# A minibinder against an Actinomycetes VOC domain-containing protein

Target, a VOC domain-containing protein from Actinomycetes: MDELFAGIAVADFPRALEWYRRLFGRDPDVVAHDREVLWQVSGTGWVFVVEDAVRAGRGLVAVSVPDLDGLLRDLAARSIRSGPVTREGEDARKAVVPDPEGNSIAFIEVAGA

Starting minibinder: RRARRRALIFASLPRLKAAAREIARRVTDDGAQVDFDVQIGDEPARINATVTRRPDRVTVDFDIRLGGDRFNLEFNFPRPRR

This is the structural model for those sequences.
């Protein structure tokens, strides 16, 4: 296995595209067609957003980050509010960001990685 | 089949993005086109790449012909703003 492509289904693609641009702070790295876009979030990991009304709003994707507090400040500056920071055992902190349709994007900081 | 070919293009995205990035770096003229071939799975693909240069980004559009099917991918590379 070489690459991971994690899918987020949305019903309102234009609104979701604008929201995910703000979440990631940049345009999609790849536009596959009018209703599917991709960001490369790590060397081998991709998140894609696709119009699929049947699956919309039921997604859960987690991404590890080196600086959770810095990420949350950047999100706030782009008008994105996270849920509260919680502890995950002794070594990790997590914040969950809901998109407008109820998909969850979790950001996890692991100490000593 | 088209679905299988699309899946193979998806699997090739890291390689295709790298090719698009090199084209974006090398080709300086807005609207320039580059033709080249790649292997996608067991099939040759013909790609016509079109470079669009904006103040804030460079876009490389791949028109991919793979067998009897045609696929489009747009790659976006940010540029520093002044």
């Amino acid at each position: 296995m070489d690459e991971l492509f994690a899918g987020i289904a949305v019903a309102d693609f234009p609104r979701a595209l604008e929201w995910y641009r703000r979440l990631f702070g940049r345009d999609p790295d790849v536009v596959a067609h009018d209703r599917e876009v991709l960001w490369q979030v790590s060397g081998t990991g991709w998140v894609f957003v696709v119009e699929d009304a049947v699956r919309a709003g039921r997604g859960l994707v987690a991404v590890s980050v080196p600086d959770l507090d810095g990420l949350l400040r950047d999100l706030a500056a782009r008008s994105i509010r996270s849920g509260p920071v919680t502890r995950e055992g002794e070594d990790a902190r997590k914040a969950v960001v809901p998109d407008p349709e109820g998909n969850s994007i979790a950001f996890i900081e692991v100490a000593g990685a | 089949r088209r679905a299988r070919r699309r899946a193979l293009i998806f699997a090739s995205l890291p390689r295709l993005k790298a090719a698009a990035r090199e084209i974006a770096r090398r080709v300086t003229d807005d609207g320039a086109q580059v033709d080249f071939d790649v292997q996608i799975g067991d099939e040759p693909a013909r790609i016509n790449a079109t470079v669009t240069r904006r103040p804030d980004r460079v876009t490389v559009d791949f028109d991919i012909r793979l067998g009897g099917d045609r696929f489009n991918l747009e790659f976006n590379f940010p540029r520093p703003r002044r």

All structures and binding effects described here are computed, and none has been tested by experiment.

## Strand 4 and the face of helix 1

The first variant carries Leu73→Gln in strand 4 of the binder, where the leucine rests against the target's Ala32. Its predicted affinity for the target falls sharply, and the starting design stays. The model cannot place the variant on the target with confidence. Glutamine is close to leucine in size, so the likely problem is a polar amide in a spot suited to hydrocarbon.

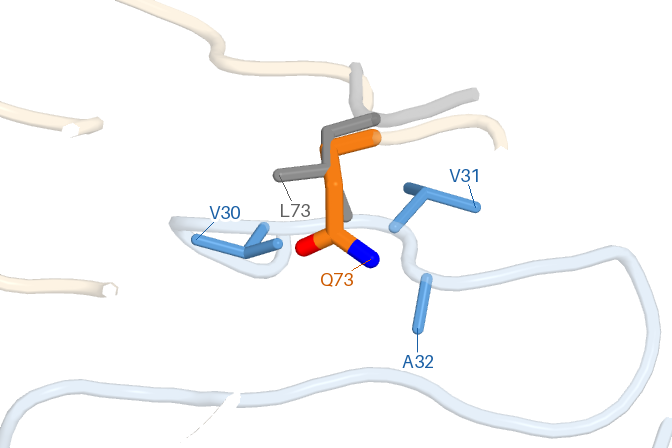
Leu73→Gln beside the target's Val30, Val31 and Ala32, with the old side chain in gray, the new one in orange and target residues in blue. Throughout, dashed lines are the polar contacts of just the one model drawn; a bond that most other predictions lack is treated as absent in the text.

Phe10→Asn changes a residue of binder helix 1 that lies against the target's Phe5, Glu36 and Leu38. The result is poorer predicted binding, and the mutation is dropped. Asn10 only grazes Phe5 and Glu36, although the binder's Leu13 now reaches Leu38. A short, polar side chain probably covers this largely hydrophobic patch poorly.

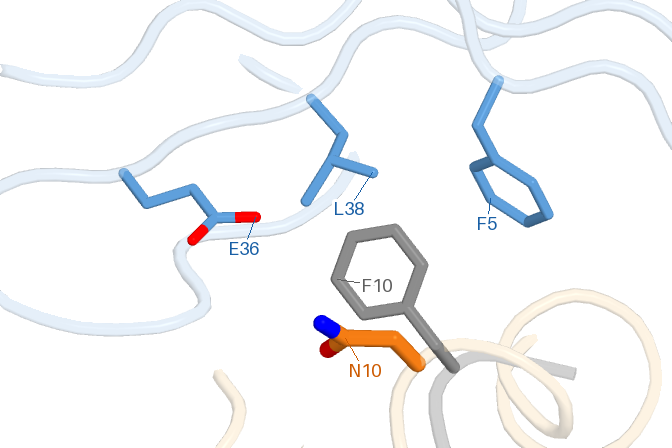
Phe10→Asn with the target's Phe5, Glu36 and Leu38.

Glu74→His alters a strand 4 residue that touches the target's Val31 and shares a backbone hydrogen bond with it. Modeled binding after the mutation is about the same, so Glu74 stays. Histidine keeps both interactions. Hydrogen bonds between paired strands use main-chain atoms, which may explain why the side chain matters little.

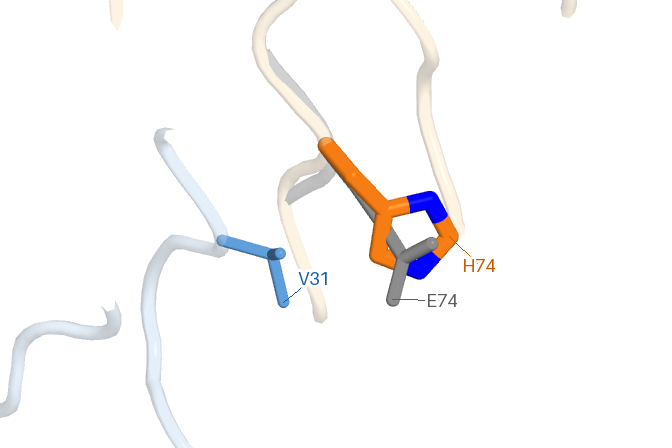
Glu74→His next to the target's Val31.

Pro14→Phe replaces a helix 1 proline that sits against the target's Glu3. Predicted binding worsens, and the proline is retained. No reliable complex emerges, so the cause is uncertain, but a large aromatic ring may not fit the space beside Glu3.

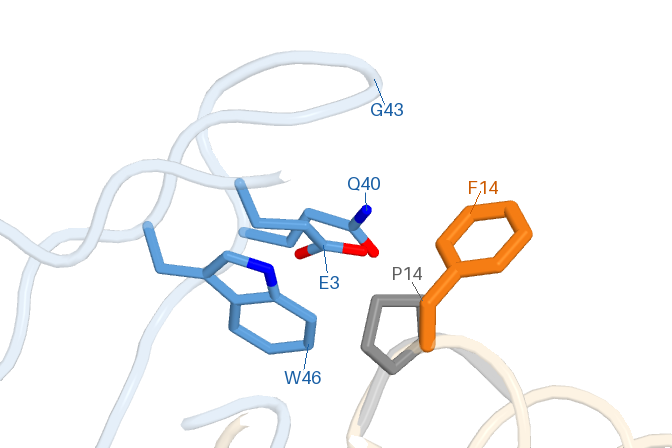
Pro14→Phe among the target's Glu3, Gln40, Gly43 and Trp46.

## The periphery and the middle of strand 4

Arg15→Lys/Asp29→Glu/Thr50→Glu/Phe77→Leu changes binder residues in helix 1, a loop, strand 2 and strand 4, respectively, none in steady contact with the target. The prediction for this set is roughly neutral, and it is not carried forward. The new residues also stay clear of the target, which fits the outcome, although the binder's Leu13 picks up a contact with the target's Leu38.

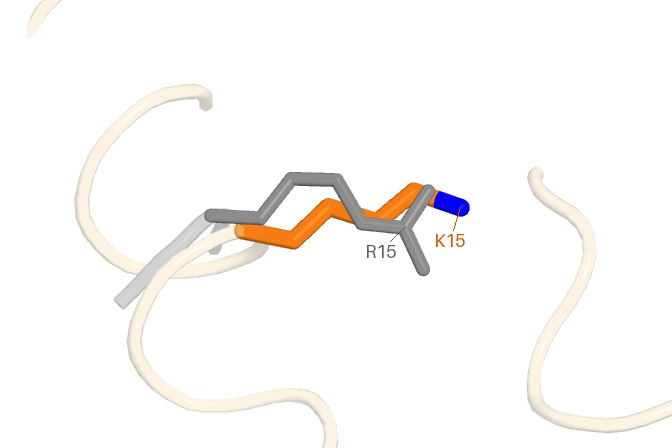
Arg15→Lys, with no target residue near enough to draw.

Phe75→Arg replaces the strand 4 ring that leans on the target's Val30. The variant's computed affinity drops steeply, so Phe75 stays. Its position on the target can no longer be modeled with confidence. Arginine probably loses the nonpolar contact and brings a charge that is costly to bury against valine, even with the target's Asp29 nearby.

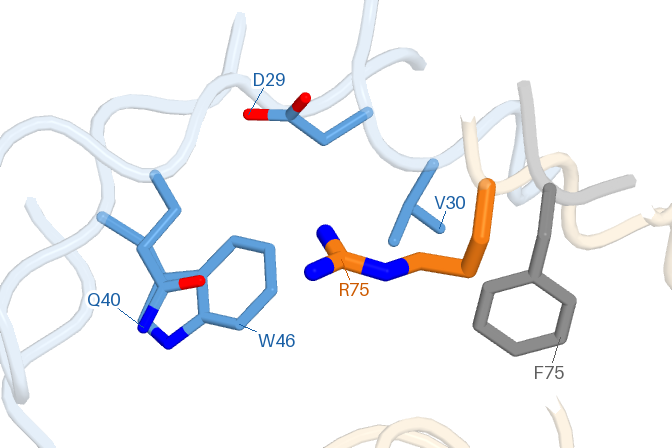
Phe75→Arg near the target's Asp29, Val30, Gln40 and Trp46.

## Helix 1 and the flanks of the interface

Phe10→Met/Asn72→Leu combines two mutations. The binder's Phe10 covers the target's Phe5, Glu36 and Leu38, while Asn72, in strand 4, only brushes Val31 and Ala32. The outcome is improved predicted binding, and this becomes the best design so far.

Met10 contacts the target's Leu38, as does the binder's Leu13, and Leu72 meets the target's His33. The binder's Asp56 also comes close to the like-charged target Asp27. Flexible methionine may settle well on the hydrophobic patch, or the new leucine may help, but their contributions cannot be separated here.

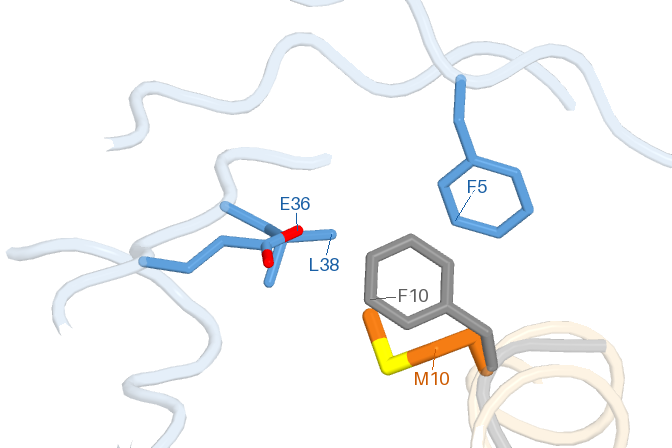
Phe10→Met with the target's Phe5, Glu36 and Leu38.

Pro14→Ser, made on that design, returns to the proline resting against the target's Glu3. Binding after this mutation is predicted to be much stronger, and the variant becomes the best design so far.

Ser14 hydrogen-bonds to the target's Glu3 through both its backbone and its side chain, and also to Gln40 and the backbone of Gly43. The binder's Leu13 gains a backbone hydrogen bond to Glu3 while losing its contact with Leu38, and Met10 now reaches the target's Phe5. Proline has no backbone NH and no polar side-chain group. Serine supplies both, and its small size probably lets the hydroxyl fit among these polar partners.

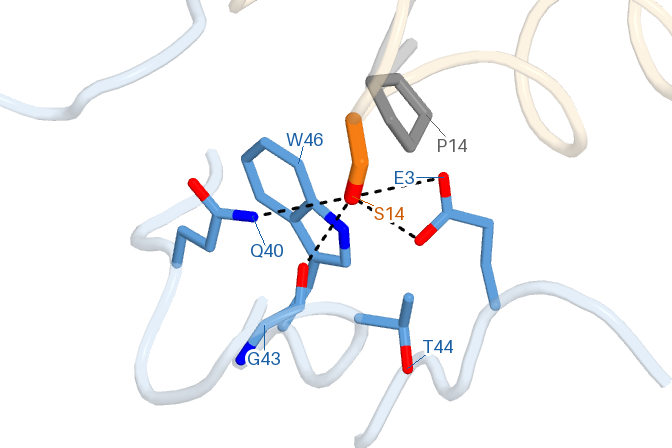
Pro14→Ser among the target's Glu3, Gln40, Gly43, Thr44 and Trp46.

Next comes Arg1→Ser/Arg57→Lys/Leu72→Asn/Glu74→Lys. The binder's Arg1 has no steady target contact, and Arg57, in strand 3, lies against the target's Asp27 in a salt bridge. Leu72 by now only skims the target's Val31 and Ala32, and Glu74 pairs with Val31. Predicted binding improves, and all four mutations enter the best design so far.

Ser1 stays off the target, Lys57 keeps the salt bridge without the additional close contact, and Asn72 and Lys74 behave like their predecessors. These contacts do not explain the gain. Exchanging glutamate for lysine might suit the acidic target, but no variant isolates that change.

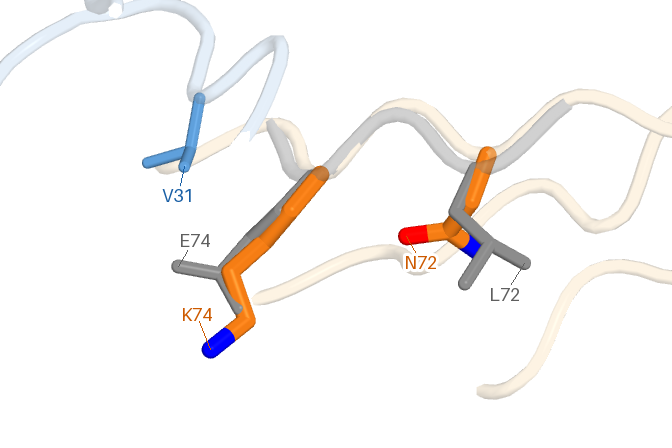
Glu74→Lys and Leu72→Asn near the target's Val31.

Ala11→Tyr/Lys57→Glu/Leu73→Thr/Lys74→Asp spans the binder's helix and sheet. Ala11 lightly touches the target's Asp2 and Glu3, Lys57 forms the salt bridge to Asp27, Leu73 meets Ala32, and Lys74 pairs with Val31. The prediction is a large loss, and the set is discarded. The model finds no dependable binding arrangement. Charge repulsion between Glu57 and Asp27, reduced nonpolar contact at position 73 and crowding by tyrosine are all possible causes.

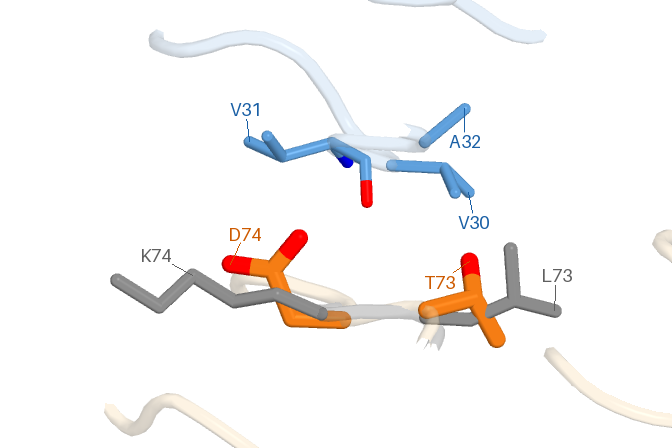
Lys74→Asp and Leu73→Thr, laid onto the earlier design's pose, beside the target's Val30, Val31 and Ala32.

## The surface around the target's Glu3 and Trp46

Ser14→Glu replaces a binder residue that, in the best design so far, hydrogen-bonds to the target's Glu3, Gln40, Trp46 and the Gly43 backbone. The variant's expected affinity decreases, and serine is kept. Glu14 retains only the backbone hydrogen bond to Glu3 and puts its negative charge near that residue's own. The binder's Leu13 also loses its hydrogen bond to Glu3. Freeing the backbone NH therefore seems insufficient without a small side chain that can donate a hydrogen bond.

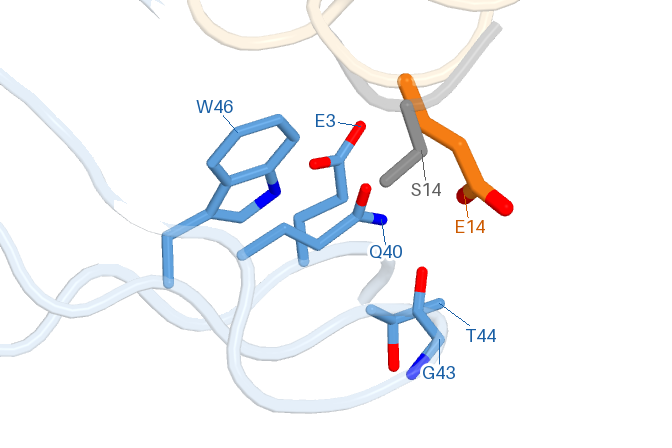
Ser14→Glu among the target's Glu3, Gln40, Gly43, Thr44 and Trp46.

Ala11→Gly/Leu13→Gln/Lys17→Glu/Lys74→Arg mainly alters helix 1. The binder's Ala11 grazes the target's Asp2 and Glu3, while Leu13 nestles against Phe5, Val30 and Trp46 and bonds to Glu3 through its backbone. Lys17 lies along the target's Asp29 and Trp46, with a salt bridge to Asp29 and a hydrogen bond to Gln40. Lys74 pairs with Val31.

The net result is far poorer predicted binding, and none of the mutations is kept. No trustworthy complex is obtained. Gln13 would bring polarity into a hydrophobic cluster, Glu17 would face a like charge, and glycine tends to destabilize helices, but their shares of the loss are unknown.

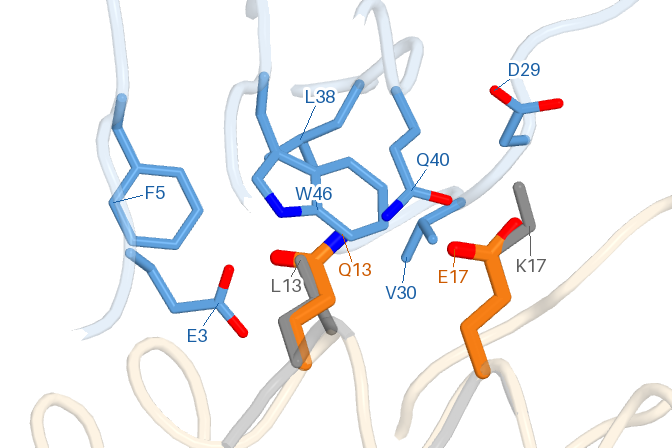
Leu13→Gln and Lys17→Glu, laid onto the earlier design's pose, with the target's Glu3, Phe5, Asp29, Val30, Leu38, Gln40 and Trp46.

Lys17→Asn/Leu73→Met/Lys74→Val/Phe75→Asn changes the same lysine that engages the target's Asp29, Gln40 and Trp46, along with the strand 4 residues touching Ala32, Val31 and Val30, respectively. Modeled binding after these mutations is weaker, and the best design so far stands.

Asn17 touches the target's Val30 and Trp46 but makes neither the salt bridge nor the hydrogen bond. Met73 shifts to Val30, Val74 preserves the pairing with Val31, and Asn75 makes only glancing contact with Asp29 and Val30. Elsewhere, the binder's Ser14 loses its bond to Gln40, and its Pro78 meets the target's Arg26. The lost polar bonds and missing aromatic ring plausibly outweigh the new contacts, though no single mutation can be blamed.

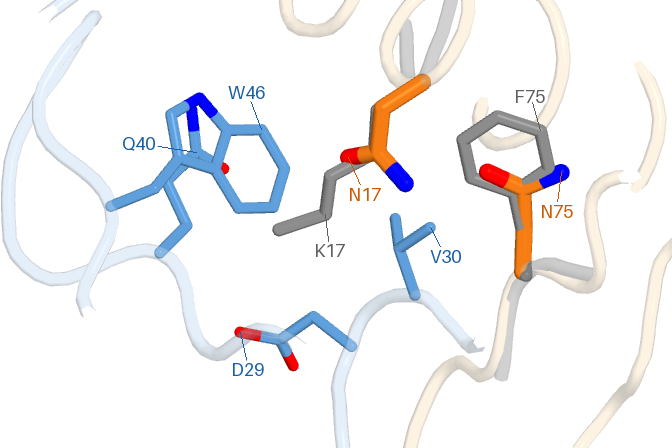
Lys17→Asn and Phe75→Asn near the target's Asp29, Val30, Gln40 and Trp46.

Leu13→Ala shortens the binder side chain that sits among the target's Phe5, Val30 and Trp46. Predicted binding declines, so leucine stays. Ala13 keeps the backbone bond to Glu3 and still touches Phe5 and Trp46, but no longer reaches Val30. The binder's Leu73 now contacts Val30, while Lys74 loses its side-chain contact with Val31. A methyl group probably leaves the cluster underfilled.

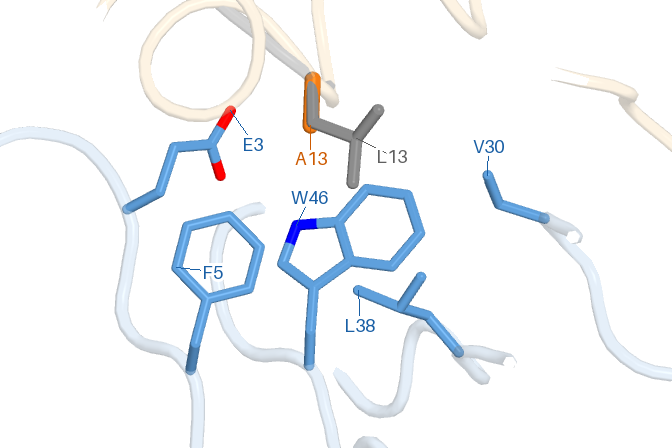
Leu13→Ala with the target's Glu3, Phe5, Val30, Leu38 and Trp46.

## The target's Val31–Ala32 edge and Phe5–Leu38 patch

Asn72→Gln lengthens a binder side chain that makes only slight contact with the target's Val31 and Ala32. The prediction is essentially neutral, and Asn72 remains. Glutamine touches the same residues just as lightly, suggesting that the extra reach finds no partner.

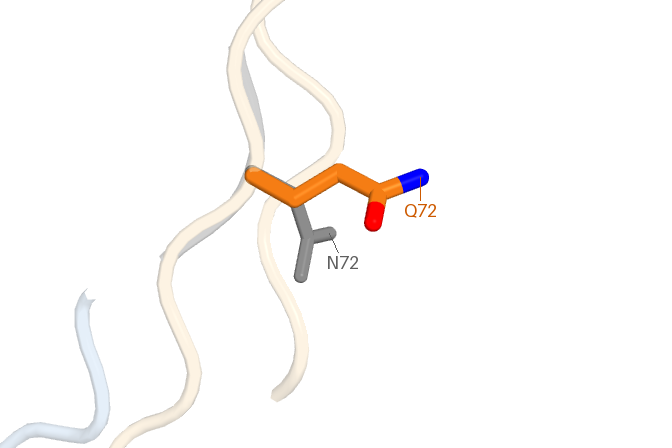
Asn72→Gln, with no target residue close enough to be shown.

Leu73→Ala trims the binder's neighboring leucine, which rests on the target's Ala32. The variant's predicted affinity is much lower, and it is set aside. Ala73 merely brushes Val31, and the binder's Met10 loses contact with the target's Leu38. Together with the glutamine result, this suggests that position 73 needs both bulk and nonpolar character, perhaps also to hold helix 1 in place.

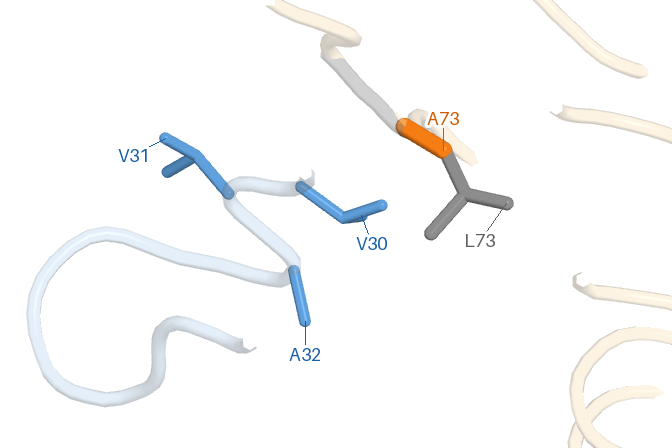
Leu73→Ala beside the target's Val30, Val31 and Ala32.

Asn72→Phe puts an aromatic ring in place of the binder amide that skims the target's Val31 and Ala32. Predicted binding is largely unaffected, and the mutation is not adopted. The ring makes the same marginal contacts, so this side chain probably points mostly away from the target.

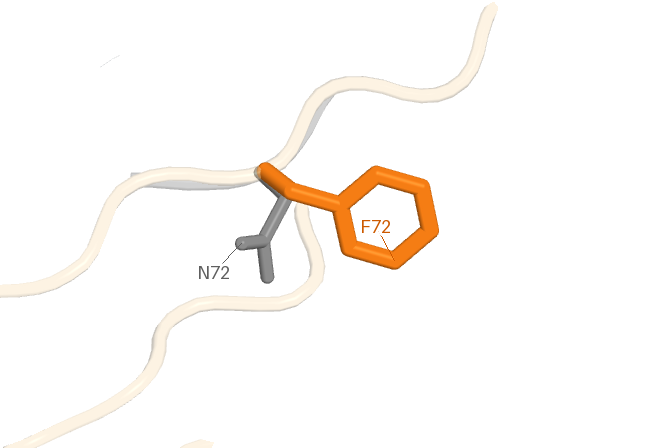
Asn72→Phe, with no target residue within drawing range.

Met10→Glu replaces the helix 1 methionine lying against the target's Phe5 and Leu38. Binding after the mutation is computed to be weaker, and methionine is kept. Glu10 still touches Phe5, but loses Leu38 and approaches the like-charged Glu36. As with asparagine, a polar group seems ill suited to this patch, and here repulsion probably adds to the cost.

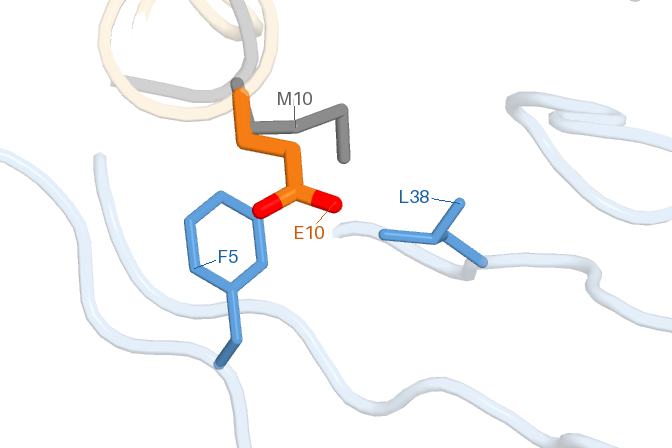
Met10→Glu with the target's Phe5 and Leu38.

## What the target wants from a binder

The best design overall carries Arg1→Ser/Phe10→Met/Pro14→Ser/Arg57→Lys/Glu74→Lys, with position 72 back to asparagine. It has a confidently modeled interface and is predicted to bind far better than the starting design.

Final minibinder: SRARRRALIMASLSRLKAAAREIARRVTDDGAQVDFDVQIGDEPARINATVTRRPDKVTVDFDIRLGGDRFNLKFNFPRPRR

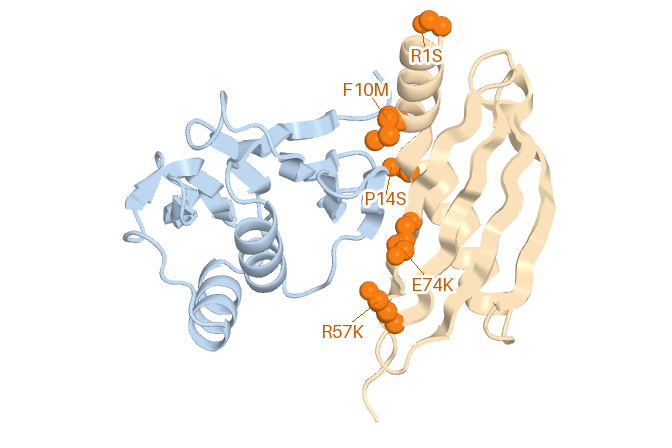
The final complex, with the target in pale blue, the binder in pale orange and side chains that differ from the start as orange spheres.

The predictions favor a hydrophobic center with sizable side chains. The binder's Met10 covers the target's Phe5 and Leu38, Leu13 fills the space by Phe5, Val30 and Trp46, Leu73 meets Ala32, and Phe75 meets Val30. Beside this center, they favor a small hydrogen-bonding residue at binder position 14, where serine gives the clearest gain from a single mutation.

Strand 4 attaches through backbone hydrogen bonds, from binder position 74 to the target's Val31 and from Asn76 to Pro28 and Asp29. The side chain at 74 appears fairly permissive, as does that at 72. Around the rim, the binder's Arg6, Lys17 and Lys57 form salt bridges with the target's Glu36, Asp29 and Asp27, respectively. Positive charges look appropriate there, although none of these positions is tested alone.

The predictions argue against polar or charged residues at binder positions 10, 73 and 75, against alanine at 13 or 73, and against proline, a bulky ring or an acid at 14. More tentatively, they disfavor acidic side chains wherever the binder faces the target's own carboxylates.